A nanobody against Hamiltosporidium thioredoxin

The target is thioredoxin from Hamiltosporidium, a member of a family of small redox proteins that exchange disulfides through a pair of cysteines.

Target sequence: MLRHIQIESKEQYFDILKKNNTIGFVKMYATWCGPCNTMSKELERYSLPIPVNLYEIDIDKVSELAVEYKIRNIPALLVVTAEGKQIDLLLGYKDVNVFESLVTKHLDK

The site is made mostly of loops, with helices at its edges. W32, C33 and P35 lie beside a stretch from I71 to P75, flanked by G92 and Y93 and by a largely polar surface that includes D60, K61, S63 and E64.

The binder is a nanobody, numbered sequentially along its chain.

Starting sequence: QVQLQESGGGLVQPGGSLRLSCAASGSDFRIRRRGWYRQAPGKQREQVATITSDGTTNYADSVKGRFTISRDNAKNTVYLQMNSLKPEDTAVYYCNAWQEANPDGDQRSWGQGTQVTVSS

Predicted starting complex, target first:
């Protein structure tokens, strides 16, 4: 199961990461970004046999996080620790097979 | 890759006005969103005003009613009209653009910044 968690603020983001206390996956996007919208539609239809949290950040609504992670391209997929430290980054549109490989890389142990 | 140059910063008294300009130049890439950000000493850079290619504008609550973003497409320039300036508006103001990045998304560019100082 892929859990889509919409982030509304920087404070909420770090609180949820701490509460969940595990590796998180982050999607940085904007509503005016065509490839972002295509990737979002594909990920909404996607499912996993295990629960995975996908934190979704609109760079216009939570601009502080895009600045903090120094995001220079969207869409972006980040892998973060429970403390919010970036440990992996994919830039640009990726299909769901690439996302699945990213999940396997960080959760397959 | 778009290049961005800010101008129009300076020293102004509280209640005063300034108009910032940001000229875009370089390769003809489609710019999807332009904006103004600011960074005060010791603070994170924050979004102030944005304008999308369709003309939709957004403002930070702290500047609504005082600041106006606009554009001149013929000059490839965006403006920030800043009225009723307050000491808390003191910051380096950065121009920002998101442009189409082939093949698979959009890419952000920053200007070098222009200082705005509001002091009594």
């Amino acid at each position: 199961m892929l859990r889509h968690i919409q982030i509304e603020s920087k404070e909420q983001y770090f609180d949820i990461l701490k509460k969940n206390n595990t590796i998180g996956f982050v999607k940085m996007y904007a509503t005016w970004c065509g490839p972002c919208n295509t990737m979002s539609k594909e990920l909404e239809r996607y499912s996993l046999p295990i629960p995975v949290n996908l934190y979704e950040i609109d760079i216009d609504k939570v601009s502080e996080l895009a600045v903090e992670y120094k995001i220079r391209n969207i869409p972006a997929l980040l892998v973060v620790t429970a403390e919010g430290k970036q440990i992996d980054l994919l830039l640009g549109y990726k299909d769901v097979n690439v996302f699945e490989s990213l999940v396997t890389k960080h959760l397959d142990k | 890759q778009v290049q961005l140059q800010e101008s129009g910063g300076g020293l102004v008294q509280p209640g005063g006005s300034l108009r910032l300009s940001c000229a875009a130049s370089g390769s003809d890439f489609r710019i999807r969103r332009r904006g103004w950000y600011r960074q005060a000493p010791g603070k994170q850079r924050e979004q102030v005003a944005t304008i999308t290619s369709d003309g939709t504008t957004n403002y930070a609550d702290s500047v609504k009613g005082r600041f106006t973003i606009s554009r001149d497409n013929a000059k490839n320039t965006v403006y920030l009209q800043m009225n009723s300036l307050k000491p808390e508006d003191t910051a380096v103001y950065y121009c920002n653009a998101w442009q189409e990045a082939n093949p698979d998304g959009d890419q952000r560019s920053w200007g070098q910044g222009t200082q705005v100082t509001v002091s009594s």

At the outset, binder R32 and R33 in CDR1 rest against target W32, and R33 forms a salt bridge with target D60. Framework residues Q44 and Q47 hydrogen-bond to the target backbone at E64 and D60. In CDR3, W98 lies against target W32, I59 and R72 to I74, while D104, D106 and R108 pair backbone to backbone with target Y93, I74 and R72.

All structures and outcomes here are computed from modelled interfaces, and none is measured. Each variant makes one or two swaps in the binder and is compared with the baseline, the best design up to that point.

The R32L/Q107R variant shows reduced predicted binding. Leucine still lies against target W32, and position 107 only grazes target R72 and N73 with either side chain. These similar contacts do not explain the loss, which cannot be assigned to one swap.

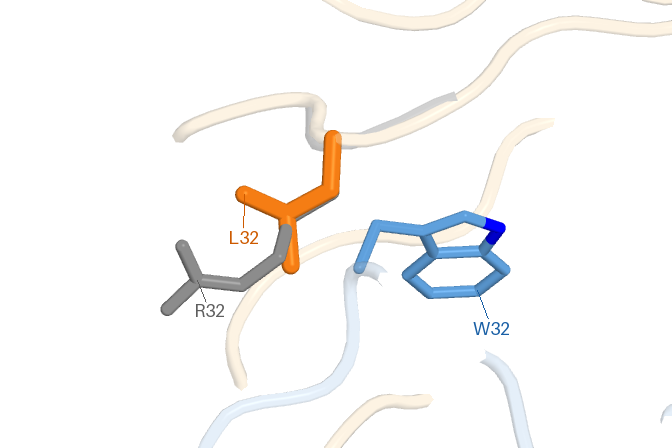
R32L beside target W32, with the old side chain gray, the new one orange and target residues blue. Here and below, any dashes link polar atoms that lie close in one sampled model; only those that persist from model to model count as bonds in the text.

For this binder, Q107E is predicted to be binding-neutral. A negative charge near target R72 might seem attractive, but glutamate, like glutamine, hardly reaches R72 or N73 and forms no salt bridge.

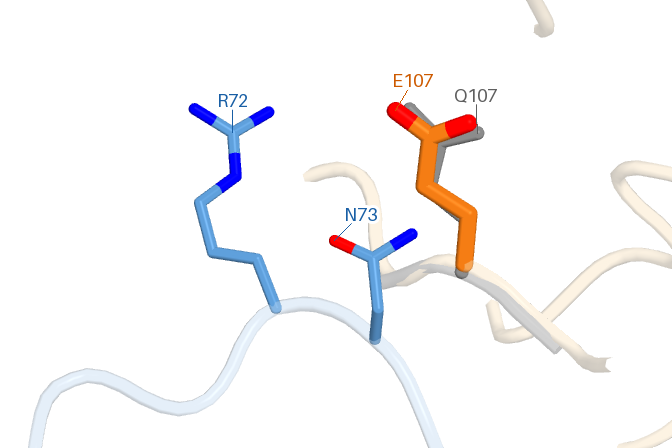
Q107E with target R72 and N73.

With D104N, the consequence is that modelled binding holds. Asparagine gives up the charge and the packing against target G92 and Y93 but keeps the backbone hydrogen bond to Y93. That bond, which needs no particular side chain, may be what matters here.

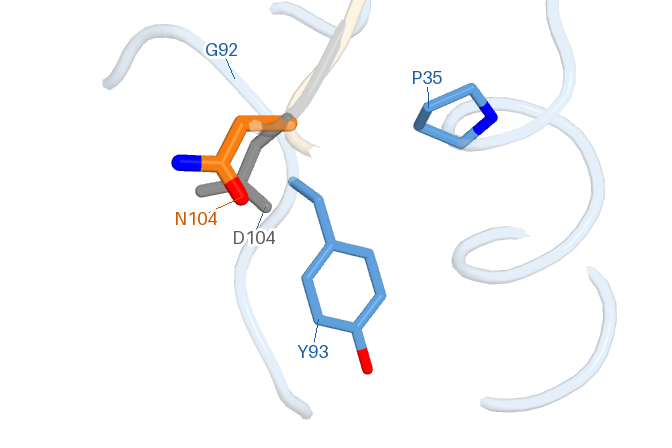
D104N with target P35, G92 and Y93.

The R33Y variant shows weaker computed binding. Tyrosine keeps the contact with target W32 and replaces the salt bridge to target D60 with packing and a hydrogen bond, while binder Q47 loses its bond to the D60 backbone. A rigid ring may fit this spot less well than a flexible chain. The starting design remains the baseline.

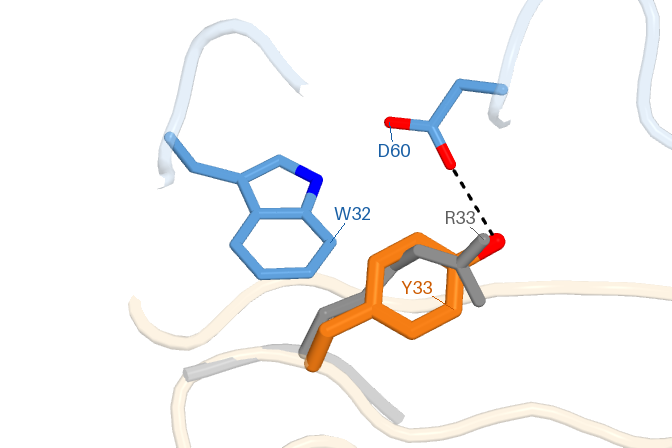
R33Y with target W32 and D60.

D104E is neutral for predicted binding. The longer acid also sheds the packing on target G92 and Y93 and retains the backbone bond to Y93, again suggesting that the side chain contributes little.

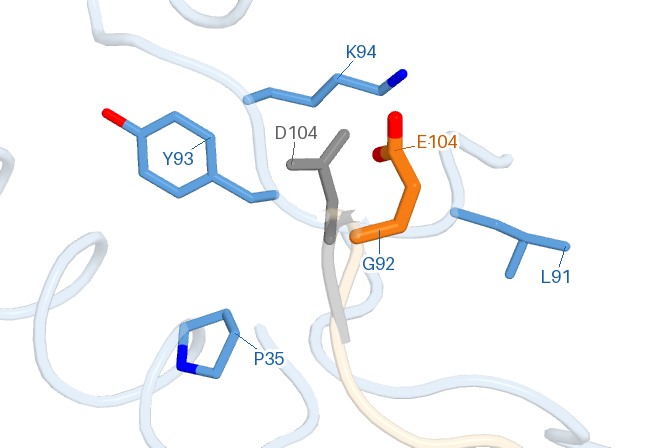
D104E with target P35, L91, G92, Y93 and K94.

In the case of N58R/D106V, predicted binding improves. In CDR2, N58 has no lasting contact, whereas arginine reaches target D60 and brings a positive charge near that acid. Valine at 106 keeps the backbone bond to target I74 and shifts its packing from W32 and I74 to W32 and C33, a largely nonpolar patch that plausibly suits it better than a carboxylate. Binder Q107 also settles against target N73. Either swap could account for the gain, and both enter the baseline.

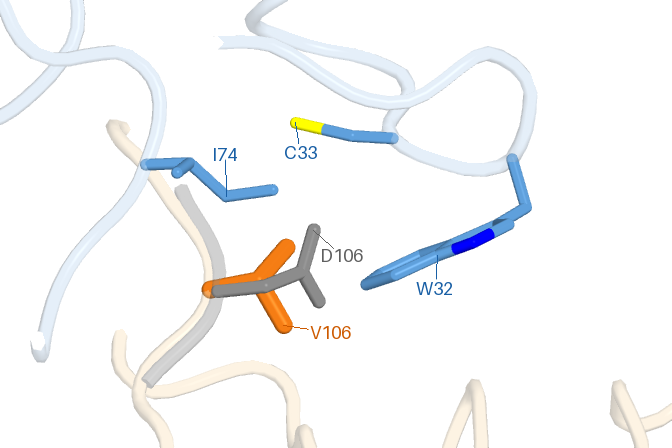
D106V with target W32, C33 and I74.

The R32W/D104Y variant shows reduced binding in the model. In this baseline, binder R32 hydrogen-bonds to the backbone of target W32, and the incoming tryptophan keeps only the packing. Tyrosine at 104 retains its backbone bond and adds contact with target P35 and Y93. The pair loses despite that extra contact, and either ring could be responsible.

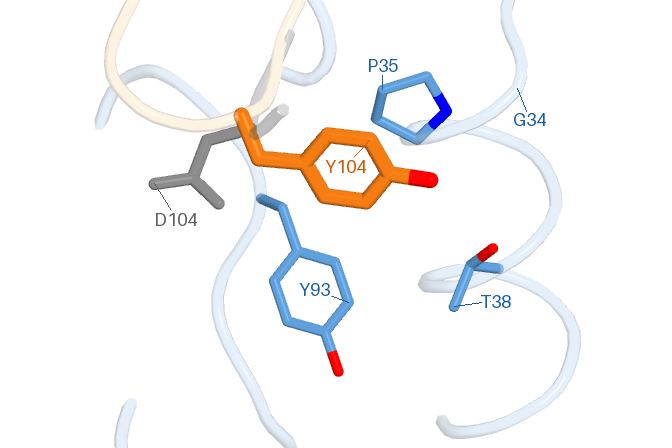
D104Y with target G34, P35, T38 and Y93.

For this nanobody, R33M/V106A makes little predicted difference. Methionine lies against target W32 and D60 without a salt bridge, and alanine keeps the backbone bond to target I74 while touching W32 and I74 in place of W32 and C33. Elsewhere, binder Y37 replaces Q44 against target V67, Q47 loses its bond to the D60 backbone, and T52 leaves target W32. The salt bridge appears dispensable in this combination, but the baseline stays.

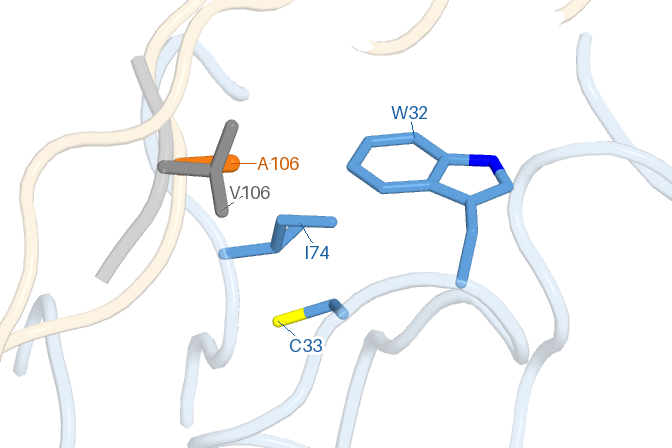
V106A with target W32, C33 and I74.

The consequence of P103A/G105I is that computed binding improves. Position 103 only brushes target P35, whether as proline or alanine. Glycine at 105 scarcely meets the target, but isoleucine lies against N73 and G92. Binder V106 gains contact with target P35 as Q107 slips off N73. Filling space beside the target's loops is a plausible cause, though removing proline may also let CDR3 adjust. Both swaps are carried forward.

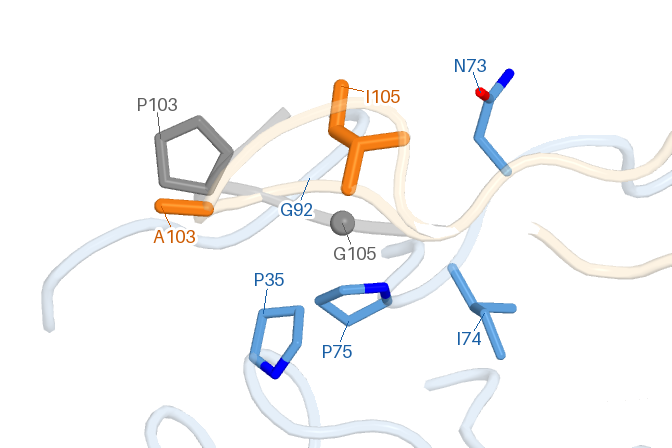
G105I and P103A with target P35, N73, I74, P75 and G92.

The R108A variant shows improved predicted binding. Alanine loses a hydrogen bond to the backbone of target I71, yet keeps its packing on target R72 and both of its own backbone's bonds to that residue. Trimming the arginine may relieve repulsion from R72, or spare the cost of ordering a long side chain. This single swap joins the baseline.

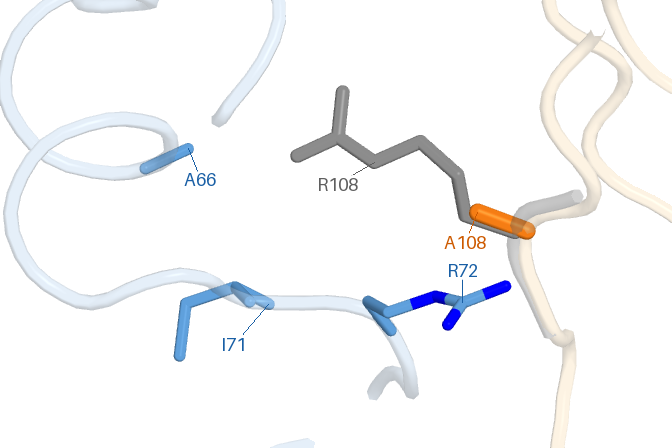
R108A with target A66, I71 and R72.

On this baseline, R33Q/Q107E is expected to be binding-neutral. Glutamine at 33 stays on target W32 and trades the salt bridge to D60 for a hydrogen bond. Glutamate at 107 loses the hydrogen bond that Q107 now makes to target N73. Binder Q47 moves its bond from the backbone of target D60 to the side chain, and I105 gains contact with target L91. As with methionine, a flexible neutral residue seems able to serve at 33.

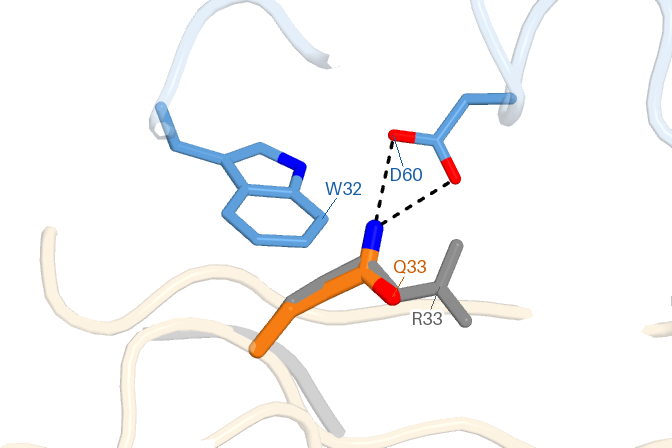
R33Q with target W32 and D60.

When D104E is made on the current baseline, predicted binding holds. Both acids lie against target Y93 and bond to its backbone. Binder I105 picks up target L91 without evident benefit, and aspartate is retained.

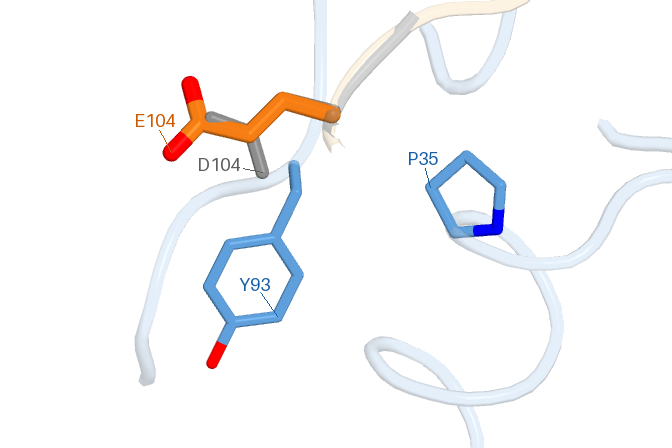
D104E with target P35 and Y93.

The R32D/I105F variant shows lower computed binding. Aspartate still touches target W32, and phenylalanine still touches target N73 and G92, while binder Q107 loses its bond to N73. That bond also disappears in the neutral R33Q/Q107E variant, so it is a weak explanation. An acid against the target's tryptophan or excess bulk at 105 could be at fault, but the contacts do not settle it.

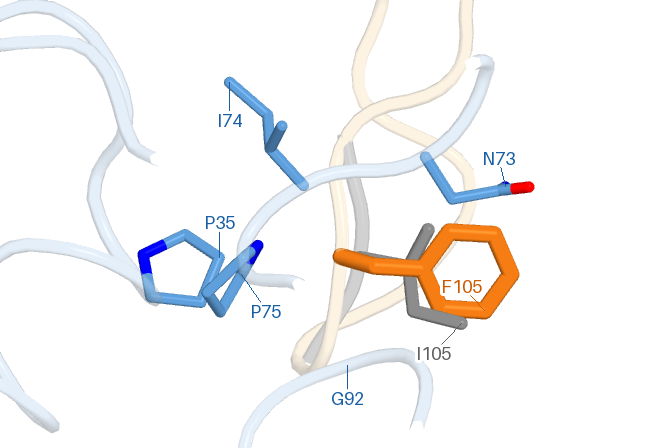
I105F with target P35, N73, I74, P75 and G92.

V106I/Q107K neither helps nor hinders modelled binding. Isoleucine adds target W32 to valine's contacts with C33 and P35 and preserves the backbone bond to I74. Lysine gives up the bond to target N73 and sits at the fringe of the interface. The two changes may offset each other, or both may be minor.

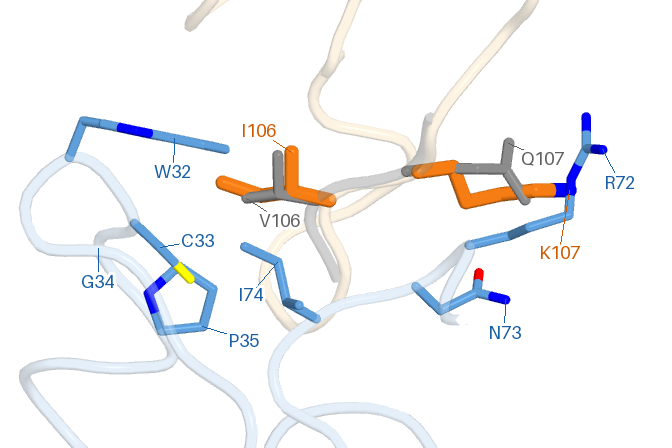
V106I and Q107K with target W32, C33, G34, P35, R72, N73 and I74.

With R33L/W98Y, predicted binding worsens sharply. Leucine keeps target W32 but loses the salt bridge to D60, and binder Q47 loses its bond to the D60 backbone. W98 spans target W32, I59 and the whole run from I71 to I74, whereas the smaller tyrosine reaches only W32 and I59. Since the same two D60 interactions are lost without penalty in R33M/V106A, the missing tryptophan is the likelier cause, although it is not tested alone.

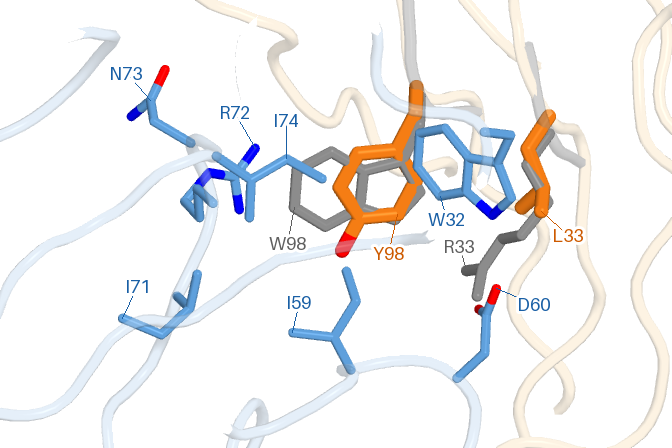
W98Y and R33L with target W32, I59, D60, I71, R72, N73 and I74.

The R58E/S109G variant shows reduced predicted binding. Arginine at 58 lies against target D60 and K61, while glutamate holds no contact, perhaps because D60 repels it. Glycine at 109 removes a glancing contact with target R72 and may loosen CDR3. The result fits a useful role for R58 without isolating it.

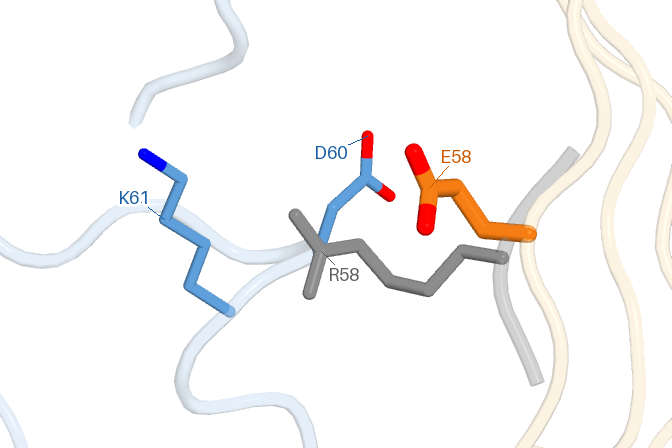
R58E with target D60 and K61.

For this binder, R32P/V106L is computed to be binding-neutral. Proline maintains contact with target W32, and leucine covers target W32, C33 and P35 with the backbone bond to I74 intact. Binder Q47 switches to the side chain of target D60, I105 gains target L91, and Q107 lets go of target N73. Arginine is thus not indispensable at 32, and further nonpolar bulk at 106 brings no clear gain in this pairing.

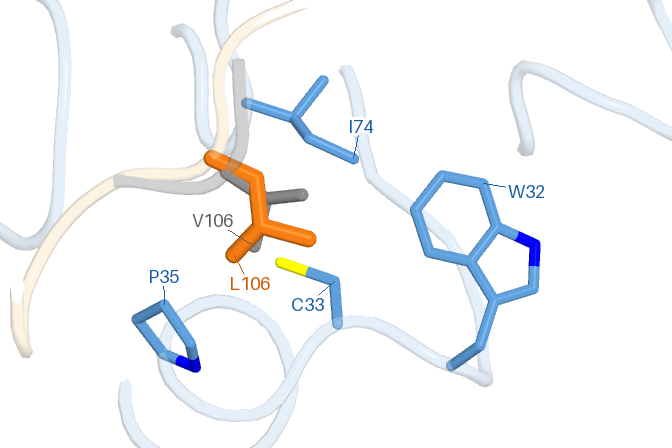
V106L with target W32, C33, P35 and I74.

The best design overall carries N58R/P103A/G105I/D106V/R108A. It is predicted to bind far better than the starting nanobody, and its interface is modelled with confidence.

Final sequence: QVQLQESGGGLVQPGGSLRLSCAASGSDFRIRRRGWYRQAPGKQREQVATITSDGTTRYADSVKGRFTISRDNAKNTVYLQMNSLKPEDTAVYYCNAWQEANADIVQASWGQGTQVTVSS

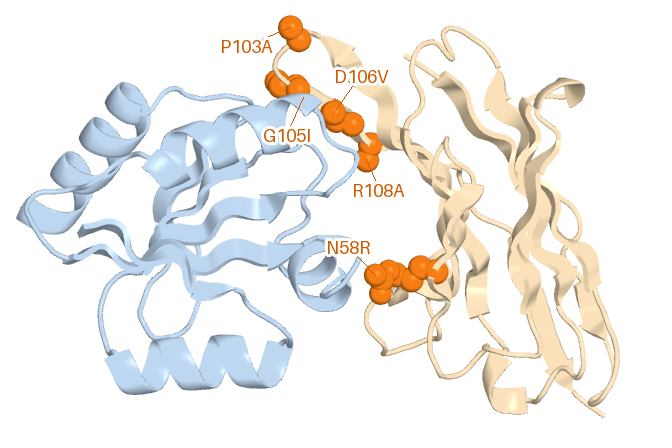
The final complex, with the target pale blue, the binder pale orange and side chains that differ from the start as orange spheres.

The predictions favor a binder whose CDR3 pairs its backbone with target Y93, I74 and R72 through positions 104, 106 and 108, with tryptophan at 98 spanning target W32, I59 and I71 to I74. Around that core they favor isoleucine at 105, accompanied by alanine at 103, an aliphatic residue at 106 facing target C33 and P35, and alanine over arginine at 108. Near target D60 they favor arginine at 58 and a long, flexible side chain at 33, which need not be charged. Binder R32 on target W32 and the framework glutamines at 44 and 47 complete the interface, while 104 accepts aspartate, asparagine or glutamate and 107 tolerates glutamate or lysine.

The clearest swap to avoid is tyrosine at 33. On evidence from paired swaps only, the predictions also argue against shrinking W98, placing an acid at 58, introducing rings at 104 or 105, and putting leucine, tryptophan or aspartate at 32.